# Nanobody edits at the interface with a Vibrio DUF3316 protein

The target is a DUF3316 domain-containing protein from Vibrio.

Target sequence: MIKVVSIATILMIASTAATAGGYRMYSDTKVVNGDSAISKEAAYAQGRDIISDIDSMSSQELTRHLSLGLWHPEVTRSLEIKDSTVTLTEKMGADGQITYQPVVHVDYNYRAFDRD

Starting nanobody (VHH), numbered sequentially along the chain: EVQLVESGGGVVQPGGSLRLSCAASGFTFSSYFMSWVRQAPGKGPEWVSSISRKGALTLYADSVKGRFTISRDNSKNTLYLQMNSLRPEDTALYYCARDNGNGRGGGLLDGIDHSSQGTLVTVSS

All structures and binding effects described here are computed, not measured.

## CDR2 and the target helix around D53

Step 1 changes R to L at position 53, K to N at position 54 and G to W at position 106, and is predicted to greatly underperform its parent, the starting design. In the parent's CDR2 loop, R53 and K54 form salt bridges with target E61 and D49 and hydrogen bonds with target S56 and S52, respectively. The variant has no reliable docked structure, plausibly because two positive charges are withdrawn from an acidic surface.

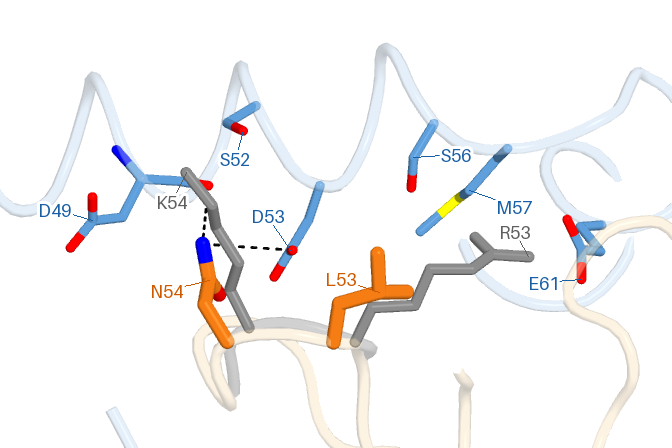
K to N at position 54 and R to L at position 53 near target D49, D53, S56 and E61, with old side chains gray, new ones orange and target residues blue. The close-ups each come from a single predicted structure, whose polar contacts are dashed; the text counts only contacts that most of the models share.

In step 2, with R to S at position 53 and G to E at position 107, predicted binding deteriorates sharply. Serine cannot replace the arginine's salt bridge to target E61, and glutamate replaces a glycine that only grazes target R64. The modelled complex is too uncertain to show new contacts.

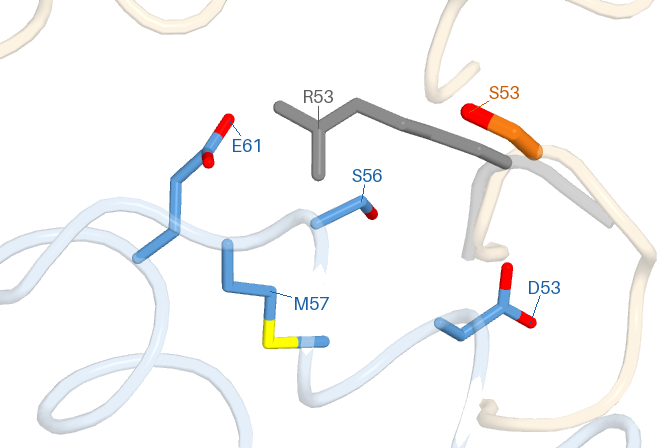
R to S at position 53, near target D53, S56, M57 and E61.

Step 3 changes A to G at position 56, L to D at position 57, L to G at position 108 and G to S at position 111, giving a far weaker predicted interaction. The parent's A56 rests against target D49 and I50, its L57 against target I54, and its L108 against target R64. Removing these nonpolar groups while adding an acid near target D53 may explain why no dependable binding mode emerges.

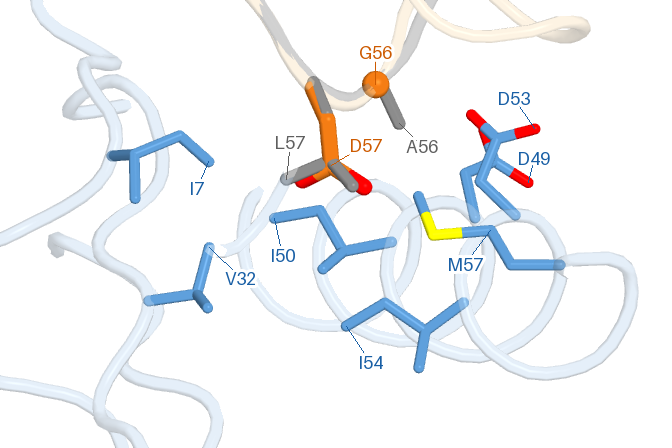
L to D at position 57 and A to G at position 56, overlaid on the parent's pose near target D49, I50, D53 and I54.

In step 4, swapping S to R at position 52, R to K at position 53 and G to E at position 111 is expected to leave a much weaker binder. Binder S52 hydrogen-bonds to target D53, where arginine may be too large. Lysine keeps the charge at position 53 but offers fewer hydrogen-bonding options. The variant cannot be placed with confidence.

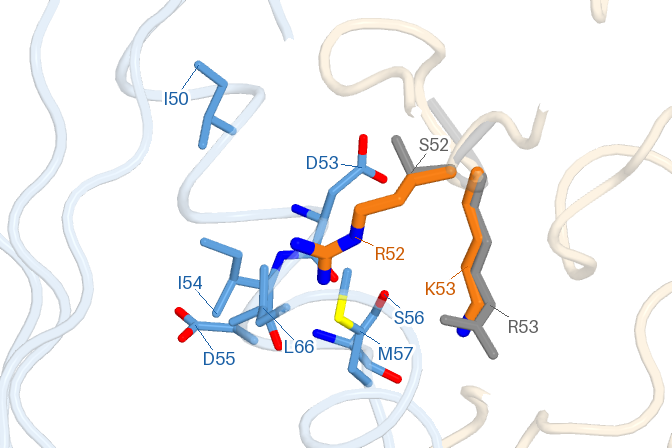
S to R at position 52 and R to K at position 53, overlaid on the parent's pose near target D53, S56 and M57.

Step 5, S to K at position 52 with R to T at position 53, is a large setback for predicted binding. Net charge is preserved, but the side chains that bond to target D53, S56 and E61 are replaced and docking is again uncertain. The placement of the charge seems to matter more than its total.

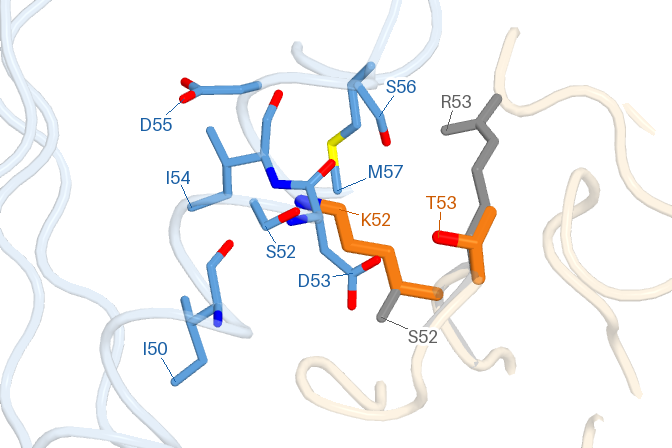
R to T at position 53 and S to K at position 52, overlaid on the parent's pose near target D53, S56 and M57.

## CDR1, CDR2 and the glycine-rich stretch

Step 6 changes F to S at position 33, L to I at position 57, G to N at position 106 and G to S at position 111, which is expected to weaken binding. The binder shifts, with its I57 meeting target I50, I54 and L66, its N106 reaching target L70, W71 and T76, and its S111 and D99 bonding to target R64. In CDR1, however, position 33 trades packing against target M57 and H65 for a hydrogen bond to target E61. That lost cover may outweigh the gains.

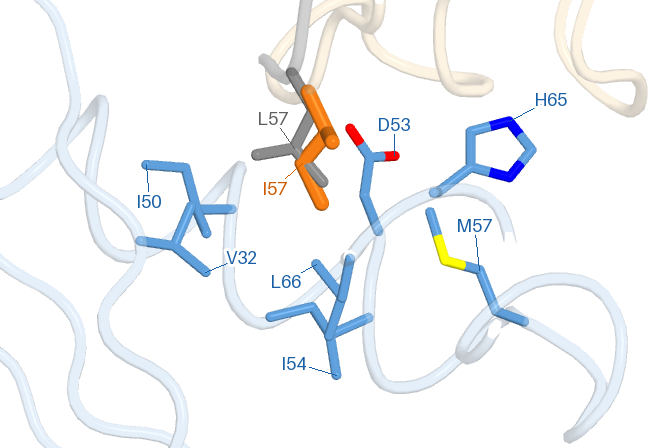
L to I at position 57, near target I50, I54, M57 and L66.

Step 7, A to Y at position 56 with G to A at position 111, is predicted to outperform the starting design and becomes the parent. Tyrosine keeps the backbone hydrogen bond to target D53 and extends its packing to target Q46 and D53, while binder A111 brushes target R64. The binder also shifts, letting the backbones of its R53 and G55 bond to target D53. Either edit could be responsible.

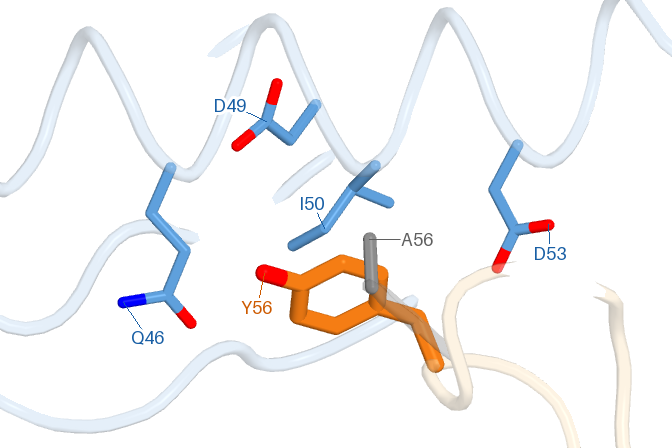
A to Y at position 56, near target Q46, D49, I50 and D53.

In step 8, with G to V at position 55, G to R at position 105 and L to S at position 108, predicted binding falls steeply. No trustworthy complex results, so only the parent offers clues. Valine may distort the turn where binder G55 bonds to target D53, and serine gives up the leucine's contact with target R64. Arginine adds bulk where glycine skims target L70 and W71.

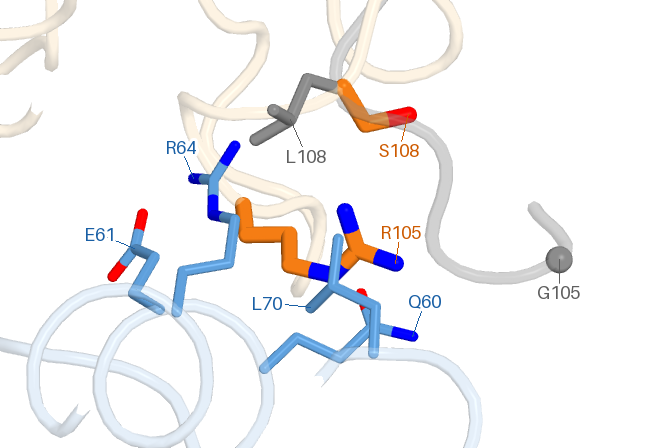
G to R at position 105 and L to S at position 108, overlaid on the parent's pose near target Q60, E61, R64 and L70.

## CDR3, CDR1 and the target helix around R64

Step 9 changes F to I at position 33, Y to A at position 56, G to P at position 101 and R to D at position 104, giving a stronger predicted interaction and a new parent. Isoleucine preserves packing against target M57, E61 and H65. In CDR3, P101 gains a backbone hydrogen bond to target S58, and D99 gains a hydrogen bond to target H65 despite lying near the like-charged target E61. Proline may steady the loop, and aspartate at 104 may suit nearby target R64 better than arginine does. The tyrosine from step 7 proves dispensable in this combination, while binder A111 stays.

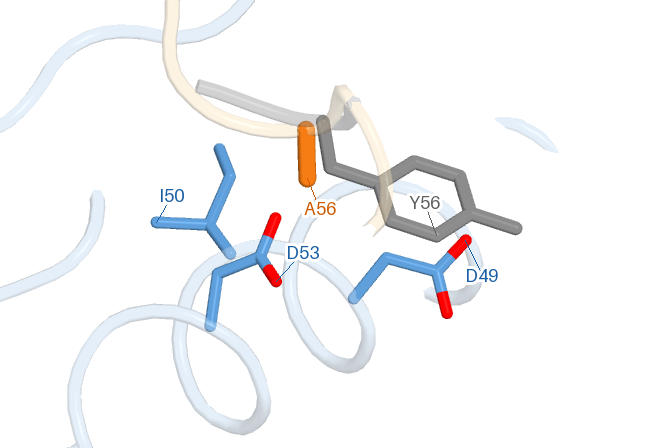
Y to A at position 56, with the old binder overlaid on the new pose near target D49, I50 and D53.

In step 10, swapping D to P at position 99 and P to H at position 101 is expected to leave a weaker binder. Position 99 loses its salt bridge to target R64 and hydrogen bond to target H65, and position 101 loses its bond to target S58. The backbones of binder N100 and G103 also release target R64, suggesting a wider disturbance of the loop.

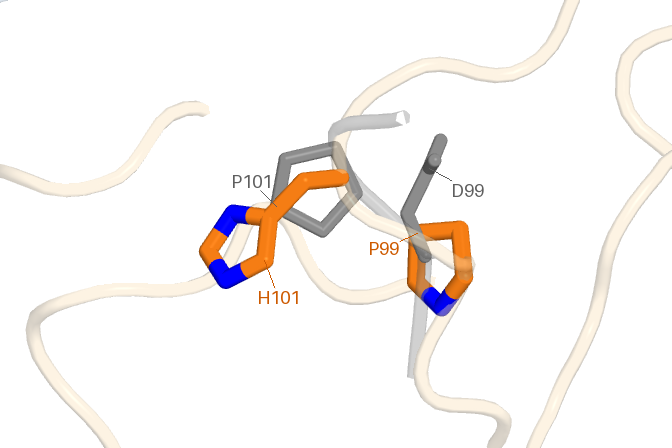
P to H at position 101 and D to P at position 99, with the old binder overlaid on the new pose and no target residue close enough to draw.

Step 11 combines I to F at position 33, P to G at position 101, D to R at position 104 and L to G at position 108, a major setback for predicted binding. Phenylalanine touches the same residues as isoleucine, but position 101 loses its bond to target S58, and position 108 no longer lies against target R64 and H65. Two added glycines may also loosen the loop. The leucine's loss cannot be separated from the three reversals of step 9.

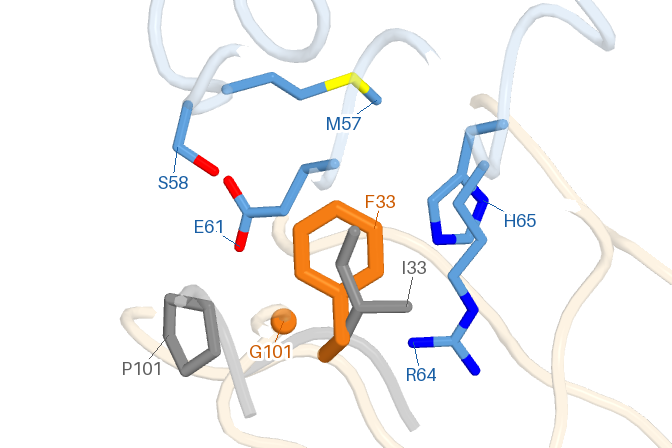
I to F at position 33 and P to G at position 101, near target M57, S58, E61, R64 and H65.

## Contacts across both target helices

Step 12, S to K at position 52 with D to K at position 104, is expected to make binding weaker. Binder K52 lies along target D53, M57 and H65, but loses the serine's hydrogen bond to target D53 and forms no salt bridge in return. Binder K104 puts a positive charge near target R64, which may add to the cost.

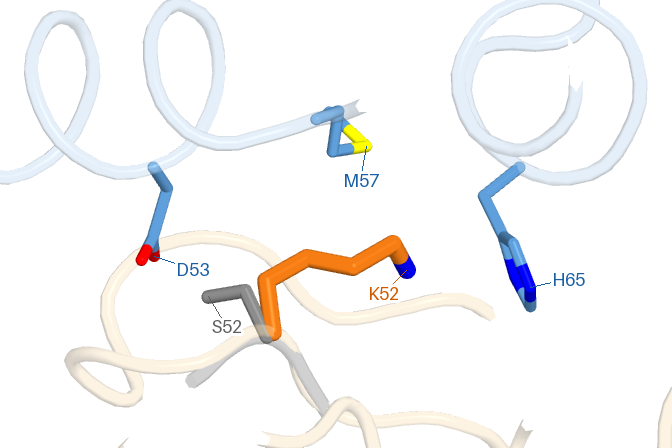
S to K at position 52, near target D53, M57 and H65.

Step 13, D to W at position 99 with G to F at position 106, is predicted to roughly match the parent, which is kept. Tryptophan replaces the aspartate's polar bonds with packing against target E61, R64 and H65, and phenylalanine reaches target W71, H72 and P73. Backbone bonds to target R64 rearrange, and binder L108 leaves target H65. The gains and losses appear to cancel.

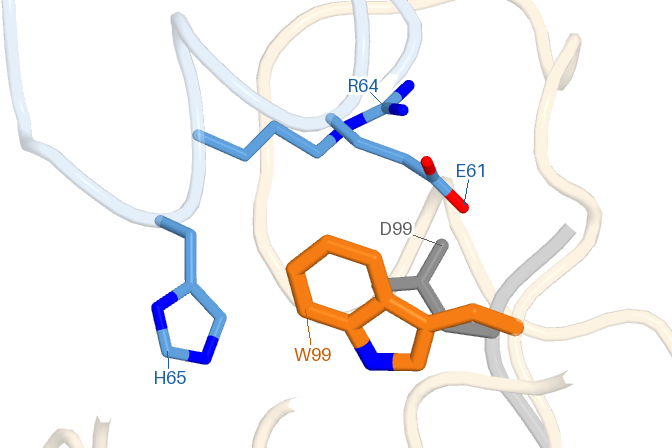
D to W at position 99, near target E61, R64 and H65.

In step 14, with A to G at position 56, P to G at position 101, G to S at position 103 and G to N at position 107, predicted binding deteriorates. Binder G56 keeps its backbone bond to target D53 but lacks the methyl group that meets target D49 and I50. Positions 101 and 103 lose their backbone bonds to target S58 and R64. Reduced packing and a more flexible CDR3 are plausible causes.

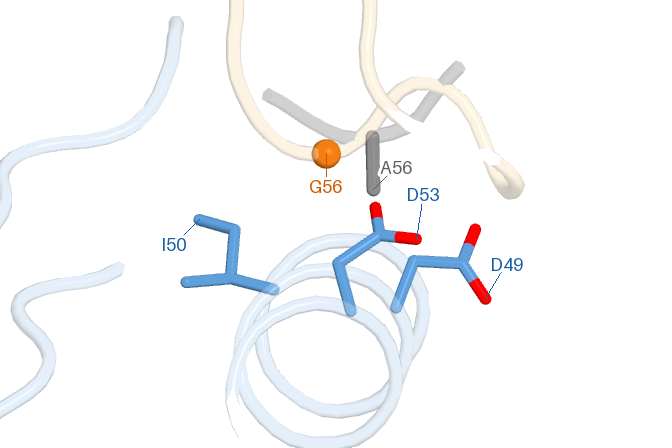
A to G at position 56, near target D49, I50 and D53.

Carrying G to K at position 55 and L to I at position 59, the binder of step 15 forms a predicted interaction about equal to the parent's. Position 55 remains at the fringe of target D53, and isoleucine keeps the leucine's contact with target H65. Little changes at the interface, and neither edit is carried forward.

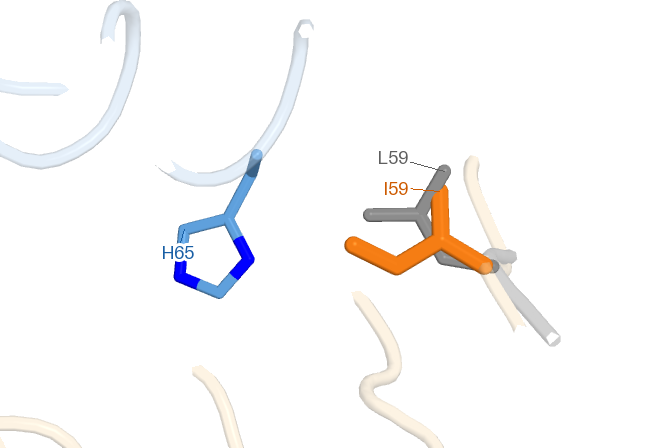
L to I at position 59, near target H65.

In step 16, swapping S to K at position 52 and L to F at position 59 is expected to leave a far weaker binder. Lysine again forfeits the serine's bond to target D53, position 59 moves from target H65 to L66, and binder R53 loses a hydrogen bond to target S56. Two larger side chains may crowd CDR2.

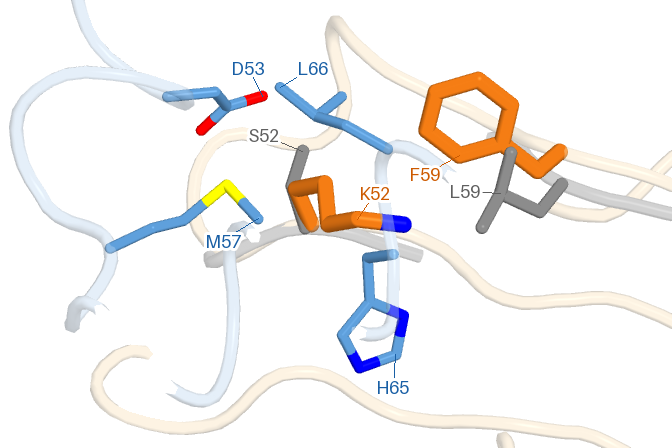
S to K at position 52 and L to F at position 59, near target D53, M57, H65 and L66.

Step 17 changes L to I at position 57, G to S at position 103 and G to S at position 105, an improvement in predicted binding that becomes the parent. Where leucine makes only glancing contacts, isoleucine sits against target I50, D53 and I54. Binder S103 keeps a backbone bond to target R64 and S105 adds another, perhaps because serine restrains the loop. The edits at 57 and 103 also appear in the poorer variants of steps 6 and 14, so neither guarantees a gain.

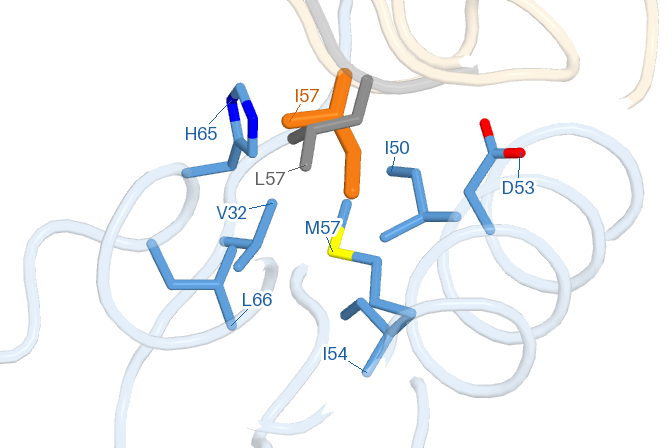
L to I at position 57, near target I50, D53, I54 and M57.

Step 18 changes S to K at position 52, S to W at position 105 and G to Y at position 107, which is expected to weaken binding greatly. The variant finds no convincing position on the target. It lacks the serine that bonds to target D53, and two large rings may keep the loop's backbone from approaching target R64.

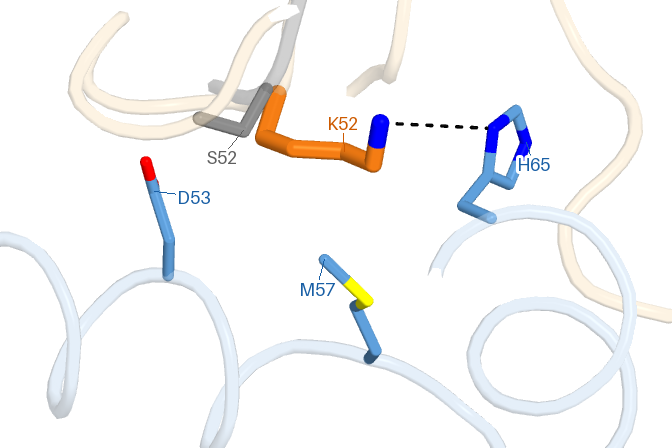
S to K at position 52, near target D53, M57 and H65.

## The whole interface

The best design comes from step 17: EVQLVESGGGVVQPGGSLRLSCAASGFTFSSYIMSWVRQAPGKGPEWVSSISRKGAITLYADSVKGRFTISRDNSKNTLYLQMNSLRPEDTALYYCARDNPNSDSGGLLDAIDHSSQGTLVTVSS

It is predicted to bind far better than the starting nanobody, and its interface is modelled with confidence. It carries G to A at position 111 from step 7; F to I at position 33, G to P at position 101 and R to D at position 104 from step 9; and all three edits of step 17.

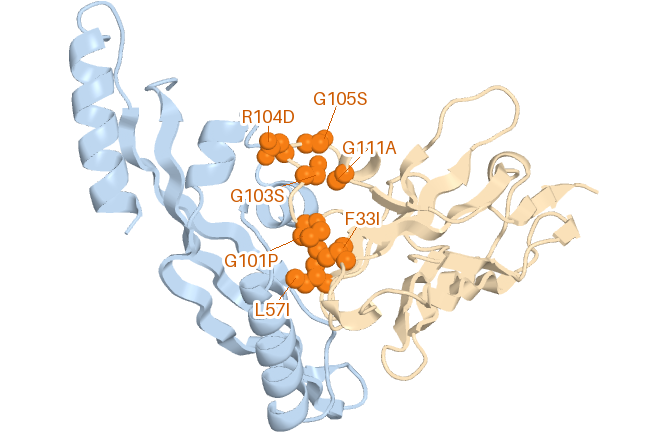
The final complex, with the target pale blue, the binder pale orange and side chains that differ from the start shown as orange spheres.

Against the target's acidic D49, D53 and E61, the predictions favor a CDR2 with a small hydrogen-bonding serine at 52, arginine at 53 and lysine at 54. Around these they favor modest aliphatic side chains: binder A56 and I57 over target I50, binder I33 over target M57 and H65, and binder leucine or isoleucine at 59 against target H65.

Around target R64, they favor backbone hydrogen bonds from binder N100, S103 and S105, packing from binder L108 and A111, and a salt bridge from binder D99, although tryptophan is tolerated there alongside F106. Binder P101 bonds to target S58, and binder D104 pairs with target R77.

Because every step combines edits, these individual preferences remain inferences. The predictions most consistently disfavor long basic side chains at binder position 52, replacement of R53, glycine at 56, loss of P101 and shortening of L108.